A helical minibinder for a translation initiation inhibitor from Ixodidae

The site on this translation initiation inhibitor from Ixodidae, the hard ticks, posed a problem of mixed charge. Acidic and basic side chains lay close together across helix, strand and loop, with little hydrophobic surface among them. Such groups are well solvated, so a binder that covers them has to make up for the water it displaces. The structures and changes in binding described here all came from computation rather than experiment.

Target sequence: MSKVTREVISSEHAPKALGPYSQAIRAGDTMYVSGQIGVDPKTGKLVEGGITAETRQALTNLSKVLEAGRMSLKCVAKCTVYLGDMKDFQEMNKVYTEFFTEKQPARAAFQVARLPLNAAVEIEAIAVDCQ

Starting binder, 66 residues: DERERIERELEVTKARHRRARRSGAARRRRAEKSGSKIALAAVEDHNAIVDENFNRYIRELERALQ

Here is the predicted structure of the unmutated complex.
């Protein structure tokens, strides 16, 4: 059994990794994507507009990282959604279903005490090459 | 071992690239037939990004084999 190559994935169209982590690691067919929050990569700041805007931006960022690793949202097998407040769950879902429209990933969603930059949402993903 | 692993990754990546190019060409043909200039431009931009991402990684792997 051959050992798997680990590729560091980086997209200039998603927020820079500003710490000791990569935006994603691709190991063979599988990509592990760091949690994305609703930061606009051009400004480096959380987008305005609350949970709806932040979710859209977080999923856009996720899409860009996947693209850099030569996958797409339809290759996502697992998502984990971290919310600053569970009252936002249904509004998050409305945006989420715009991005995951078929064969939706397995998912966990739950509230945490606090997210980076006091974000309303963070989404991490595991994807498996589907192309 | 290390060299063999990289050679195998390179071969797999080139095969994935060929499949992605075929898929992109099919999407381009559908966009062309639709008559929509906006749709065609969007497909061409996407195909270019796909090629750029594959070629970047392929070059990285080839450099590692020097």
């Amino acid at each position: 059994m051959s050992k798997v190559t680990r590729e560091v994935i980086s997209s200039e169209h998603a927020p820079k990794a500003l710490g000791p982590y990569s935006q994603a690691i691709r190991a063979g067919d599988t990509m592990y994507v760091s949690g994305q929050i609703g930061v606009d990569p051009k400004t480096g700041k959380l987008v305005e507009g609350g949970i709806t805007a932040e979710t859209r931006q977080a999923l856009t960022n996720l899409s860009k990282v996947l693209e850099a690793g030569r996958m797409s949202l339809k290759c996502v097998a697992k998502c984990t959604v971290y919310l600053g407040d569970m009252k936002d769950f249904q509004e998050m879902n409305k945006v989420y279903t715009e991005f995951f429209t078929e064969k939706q990933p397995a998912r966990a969603a739950f509230q945490v005490a606090r997210l980076p930059l006091n974000a309303a949402v963070e989404i991490e993903a595991i994807a498996v090459d589907c192309q | 071992d290390e060299r063999e692993r990289i050679e195998r990754e390179l071969e797999v990546t080139k095969a994935r690239h060929r499949r992605a190019r075929r898929s992109g060409a099919a999407r381009r043909r559908r966009a062309e037939k639709s008559g929509s200039k906006i749709a065609l431009a969007a497909v061409e931009d996407h195909n270019a990004i796909v090629d750029e991402n594959f070629n970047r990684y392929i070059r990285e792997l080839e450099r590692a084999l020097q």

The starting binder used two helices. On helix 1, R5 and R8 hydrogen bonded to target T5 and S2, respectively, and E9 rested on target T5. Binder R16 formed salt bridges with target D29 and D129, close to the like charge of target R26. On helix 2, I49 lay against target E67, N53 hydrogen bonded to that residue's backbone, F54 met target R70, and Y57 covered target E7 and R70. Each round edited the best design so far, called the reference, and was compared with it.

In round 1, R27D on helix 1 greatly strengthened the predicted association relative to the starting design. The arginine had held no steady contact, whereas the aspartate formed a salt bridge with target K74. Binder R16 and S23 also gained packing against target R26 and Q131, respectively. Placing an acid instead of a base near the lysine probably explained the gain, and this variant became the reference.

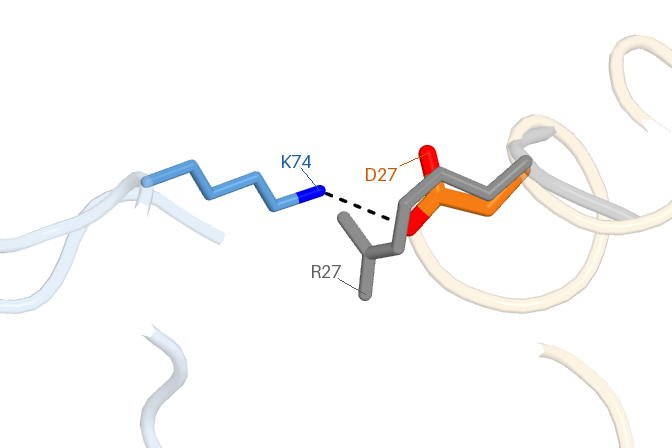
R27D near target K74, with the old binder overlaid on the new pose, the old side chain in gray, the new one in orange and the target residue in blue. Each close-up shows one of several predicted models, with close polar atoms joined by dashes; the text counts only contacts that most of the models share.

Round 2 introduced H46S on helix 2, and the predicted effect was strongly unfavorable for binding. The histidine had hydrogen bonded to target E67 and lain against target E67 and S72. With serine, the binder could not be placed reliably. Lost packing from the ring may have mattered in this particular sequence, and the edit was set aside.

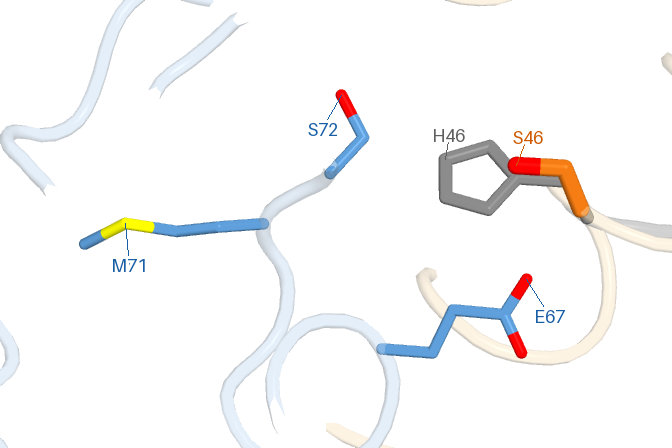
H46S overlaid on the earlier pose, with target E67, M71 and S72.

Round 3 modified the binder through R8K on helix 1 and Y57E on helix 2, and its predicted affinity fell sharply. R8 had no stable contact in the reference, while Y57 lay across target E7 and R70. No dependable bound arrangement emerged. Trading an aromatic ring for a carboxylate beside target E7 seemed the likelier cause, but the edits were not separated.

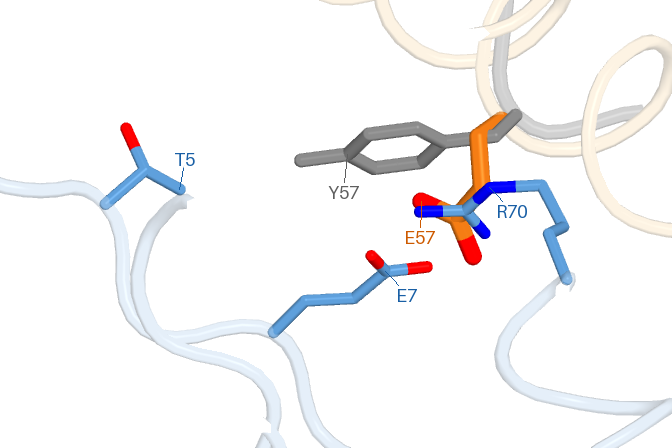
Y57E overlaid on the earlier pose, with target T5, E7 and R70.

In round 4, the binder with R5E on helix 1 and I49M on helix 2 was predicted to underperform the reference. Position 5 exchanged its hydrogen bond to target T5 for packing against target K3. The isoleucine had sat against target E67, but the more flexible methionine only grazed target H13 and E67. Either the lost hydrogen bond or the looser fit could have been responsible.

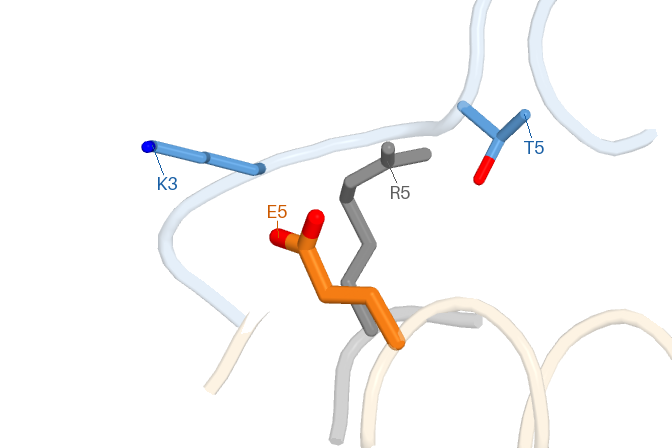
R5E with target K3 and T5.

For the binder carrying A20H on helix 1 in round 5, the modelled association was about on par with the reference. Alanine had scarcely reached target Q131, and histidine packed against it, but binder R16 lost its packing on target R26. The gain and loss may have offset each other, and the reference kept A20.

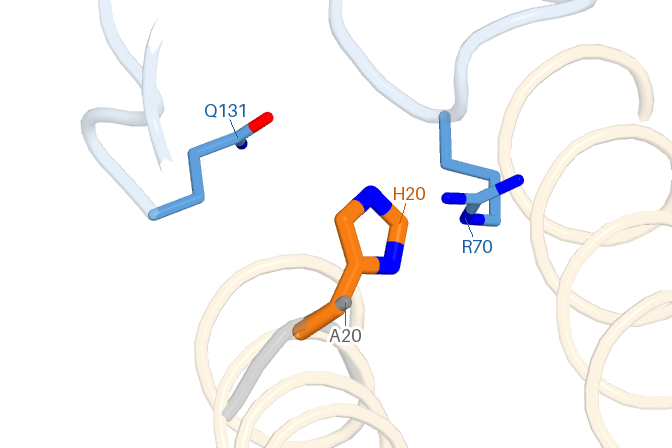
A20H with target R70 and Q131.

Relative to the reference, V50W on helix 2 greatly weakened the predicted association in round 6. Valine had rested on target R70, and tryptophan extended that contact to target M71 and Q131. However, binder R16 lost its packing on target R26 and its hydrogen bond to the backbone of target G28. The bulky ring probably displaced helix 1, at a cost that outweighed both the added contact and the separation of binder E9 from the like charge of target E7.

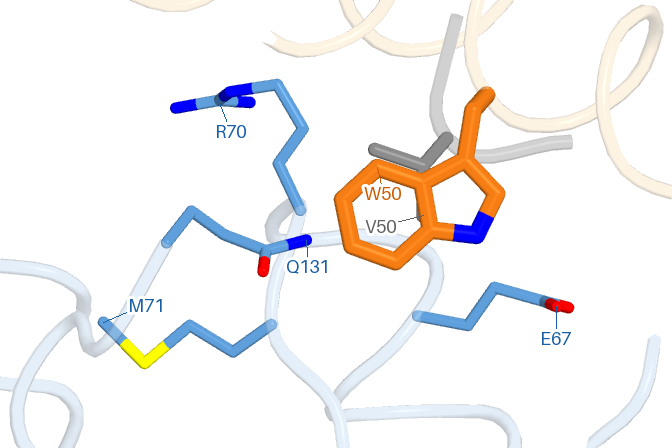
V50W with target E67, R70, M71 and Q131.

Round 7 tested E9K on helix 1, with a computed effect that was strongly unfavorable for binding. The glutamate had packed against target T5 near the like charge of target E7, so a lysine might have seemed complementary, yet the variant had no reliable docked position. The contacts did not explain this well, though another positive charge on an arginine-rich helix may have been costly.

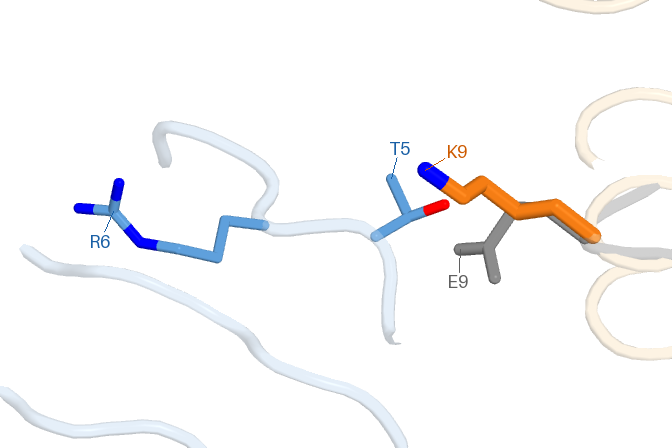
E9K overlaid on the earlier pose, with target T5 and R6.

Round 8 altered helix 1 through R19Q, and the binder's predicted affinity fell. The arginine had only brushed target Q131, whereas the glutamine packed against it, so the contacts alone did not account for the decline. One possibility was that the positive charge helped at a distance, since target D129 and the end of the target chain lay in this region.

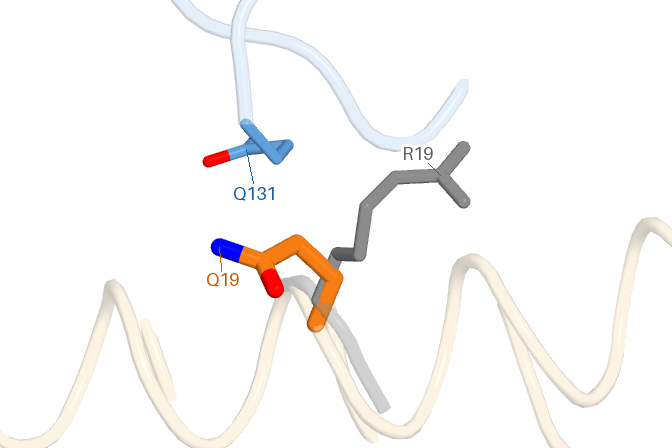
R19Q with target Q131.

In round 9, the binder with E9M on helix 1 and F54L on helix 2 was predicted to fall far short of the reference. E9 had lain on target T5 and F54 on target R70, and the variant could not be positioned with confidence. Methionine removed a charge, while leucine removed an aromatic face of the kind that suits arginine. Neither edit could be blamed alone.

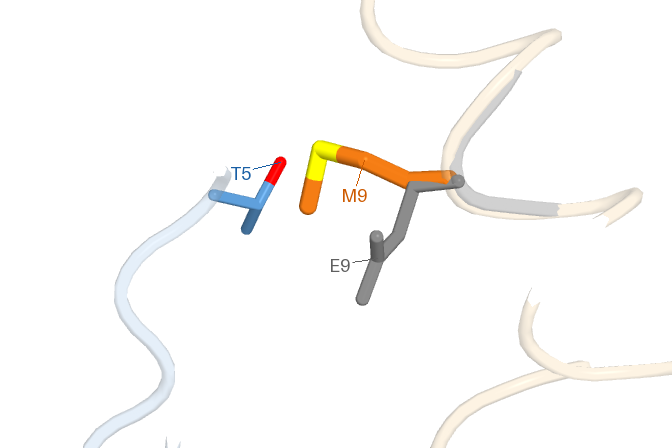
E9M overlaid on the earlier pose, with target T5.

For the binder carrying R8K on helix 1 and N53V on helix 2 in round 10, the predicted association was strongly disfavored relative to the reference, and no convincing pose was found. R8 had lacked a steady partner, but N53 had hydrogen bonded to the backbone of target E67 and packed against target A68 and R70. A valine side chain cannot make that bond, which offered a plausible cause, although a contribution from R8K was not excluded.

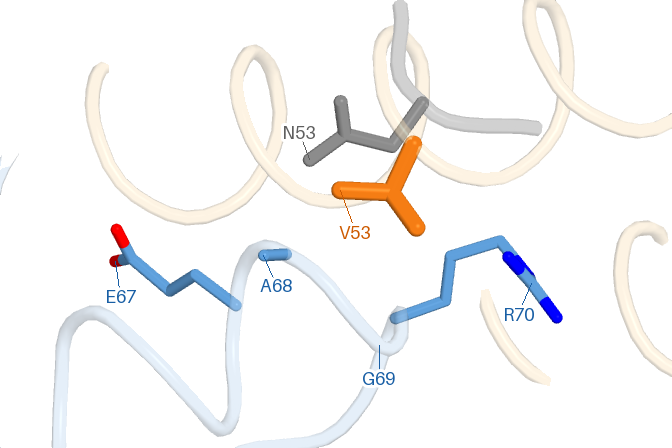
N53V overlaid on the earlier pose, with target E67, A68, G69 and R70.

In round 11, H46S and E52R, both on helix 2, strengthened the predicted association relative to the reference. Serine kept the hydrogen bond to target E67 without the histidine's packing, and position 52 made no steady target contact before or after. Binder V50 gained packing on target E67, and binder E9 no longer sat close to target E7.

Because H46S alone had fared much worse against the same reference, E52R evidently made the difference when serine was present. It may have acted through overall charge or interactions within the binder, but the contacts did not show how, and it was never tested alone. Both edits joined R27D in the new reference.

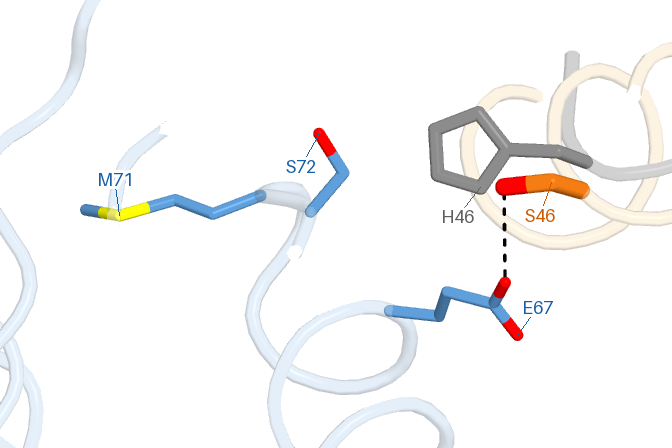
H46S with target E67, M71 and S72.

Round 12 paired D27E on helix 1 with Q66R at the binder's C terminus, and the predicted effect on binding was strongly unfavorable. The binder adopted a different pose, in which position 27 lay against target R56 and no longer formed the salt bridge with target K74. Position 66 had no lasting contact in either form. The longer acid may have fitted the lysine poorly, though the terminal edit could also have contributed.

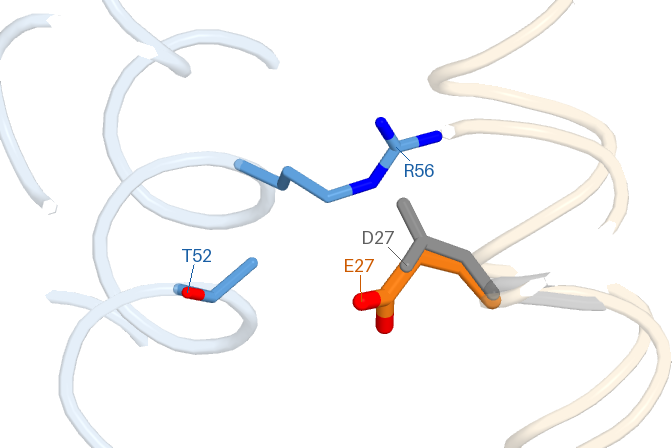
D27E with target T52 and R56, the old binder overlaid on the new pose.

Round 13 changed helix 2 through S46F, and the expected affinity dropped steeply. Serine had hydrogen bonded to target E67, and the phenylalanine variant had no well-defined placement. The edit probably put a large nonpolar ring beside a carboxylate while taking away a polar partner.

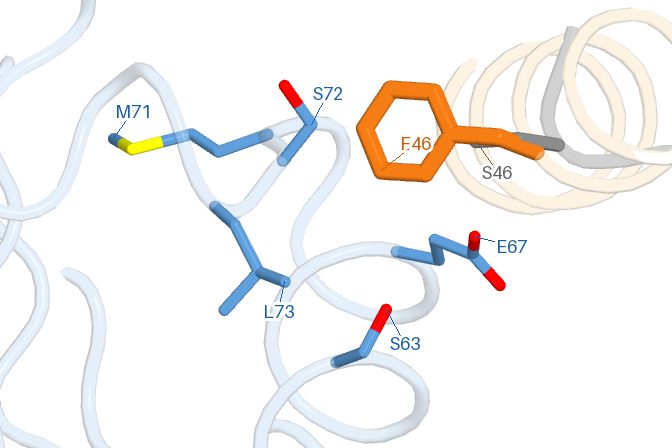
S46F overlaid on the earlier pose, with target S63, E67, M71, S72 and L73.

In round 14, the binder with R19E on helix 1 was predicted to underperform the reference by a wide margin. In this reference R19 packed against target Q131, and with glutamate the bound arrangement became uncertain. Repulsion from the acidic region around target D129 would have been consistent with the milder loss seen for neutral glutamine in round 8.

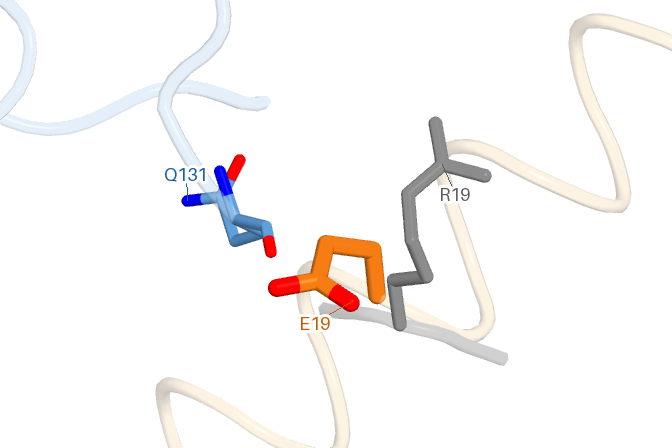
R19E overlaid on the earlier pose, with target Q131.

For the binder carrying Y57R on helix 2 in round 15, the computed association was heavily disfavored relative to the reference. Tyrosine had spanned target E7 and R70, and the variant gave no trustworthy pose. Arginine could in principle have paired with the target glutamate, but it would also have faced the target arginine. A neutral ring probably suited these opposite charges better.

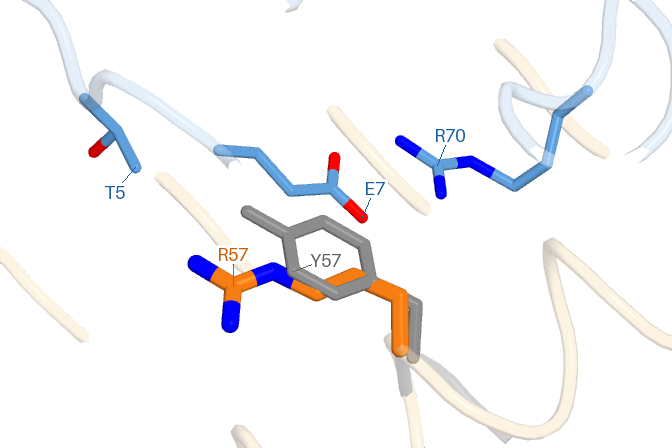
Y57R overlaid on the earlier pose, with target T5, E7 and R70.

Compared with the reference, R19H on helix 1 greatly weakened the modelled association in round 16. The arginine had rested on target Q131, while the histidine variant could not be docked reliably. Histidine is shorter and mostly uncharged at neutral pH. Together with the glutamine and glutamate results, this suggested a preference for a long, positively charged side chain here.

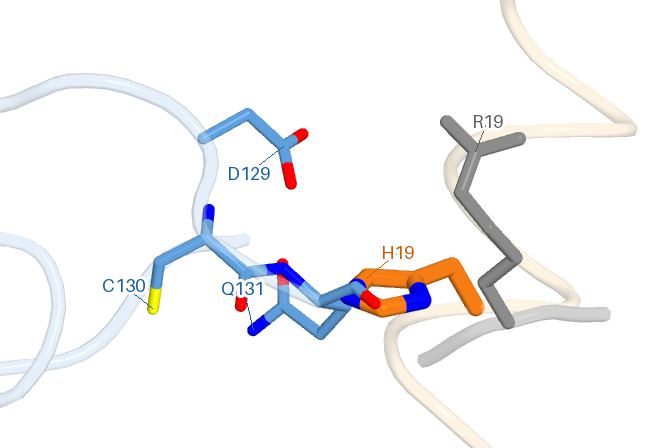
R19H overlaid on the earlier pose, with target D129, C130 and Q131.

Round 17 combined F54W and R56V on helix 2, with a strongly unfavorable effect on predicted binding. Tryptophan still lay against target R70, and binder position 56 had no steady contact either way. Elsewhere, binder R16 lost its hydrogen bond to the backbone of target G28 and its salt bridge with target D129, and binder N53 came away from target A68. As in round 6, a larger ring near target R70 may have disturbed the surrounding fit, but its effect was not separated from that of R56V.

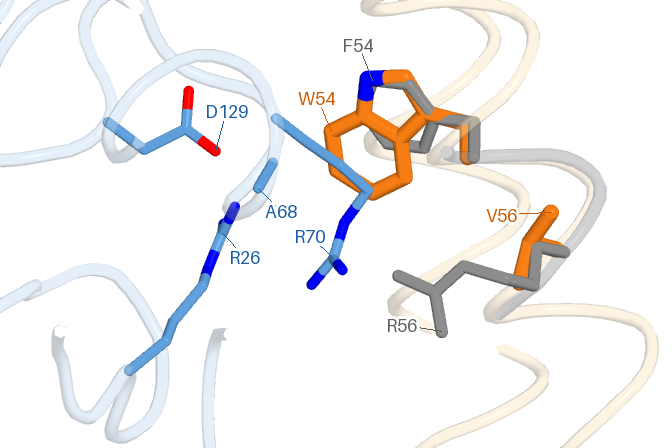
F54W and R56V with target R26, A68, R70 and D129.

Round 18 modified helix 2 through V50D and N53D, and the predicted affinity fell sharply, leaving no credible pose. V50 had packed against target E67 and R70, while N53 had touched target A68 and hydrogen bonded to the backbone of target E67. The pair removed a nonpolar contact and a hydrogen bond donor and placed negative charge near the target glutamate, any of which could have contributed.

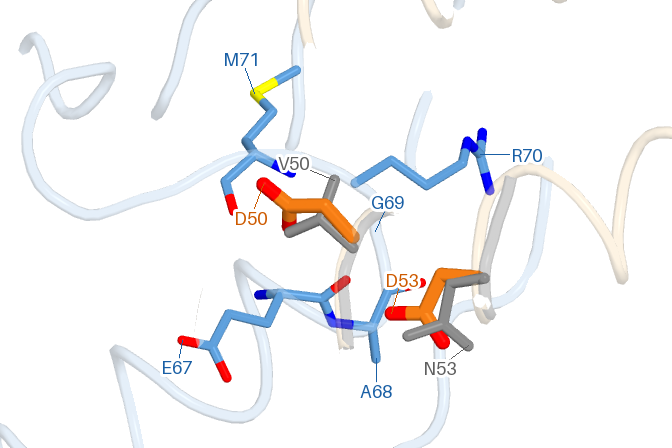
V50D and N53D overlaid on the earlier pose, with target E67, A68, G69, R70 and M71.

The best design overall was the reference from round 11, carrying R27D, H46S and E52R. It was predicted to bind far better than the start, and its interface was modelled with confidence.

Final binder: DERERIERELEVTKARHRRARRSGAADRRRAEKSGSKIALAAVEDSNAIVDRNFNRYIRELERALQ

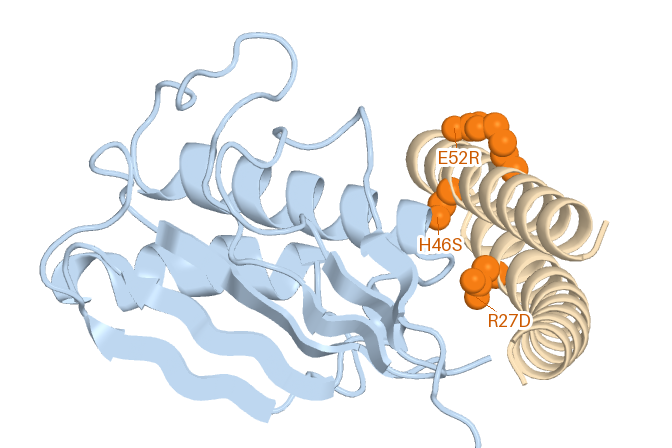
The whole final complex, with the target in pale blue, the binder in pale orange and the side chains changed by R27D, H46S and E52R as orange spheres.

On helix 1, the predictions favored an aspartate at position 27 to pair with target K74, the only single edit that improved on its reference. They also favored arginine at 19 beside target Q131, and glutamate over lysine at 9 against target T5. Binder R5 and R8 supplied hydrogen bonds to target T5 and S2. Binder R16 was never edited, but it engaged target G28, D29 and D129, and both variants seen to lose its backbone hydrogen bond fared much worse.

On helix 2, the predictions favored compact nonpolar side chains at 49 and 50 against target E67, asparagine at 53 for that residue's backbone, and phenylalanine at 54 and tyrosine at 57 against target R70. The evidence for 49, 53 and 54 came only from paired edits. Position 46 suited a hydrogen bond partner for target E67, with serine favored only alongside binder R52. The changes to avoid, by these predictions, were added bulk around target R70, phenylalanine at 46, a charge in place of binder Y57, acids at 50 and 53 together, and loss of the arginine at 19. Extra contact at one position did not improve predicted binding when established contacts elsewhere were given up.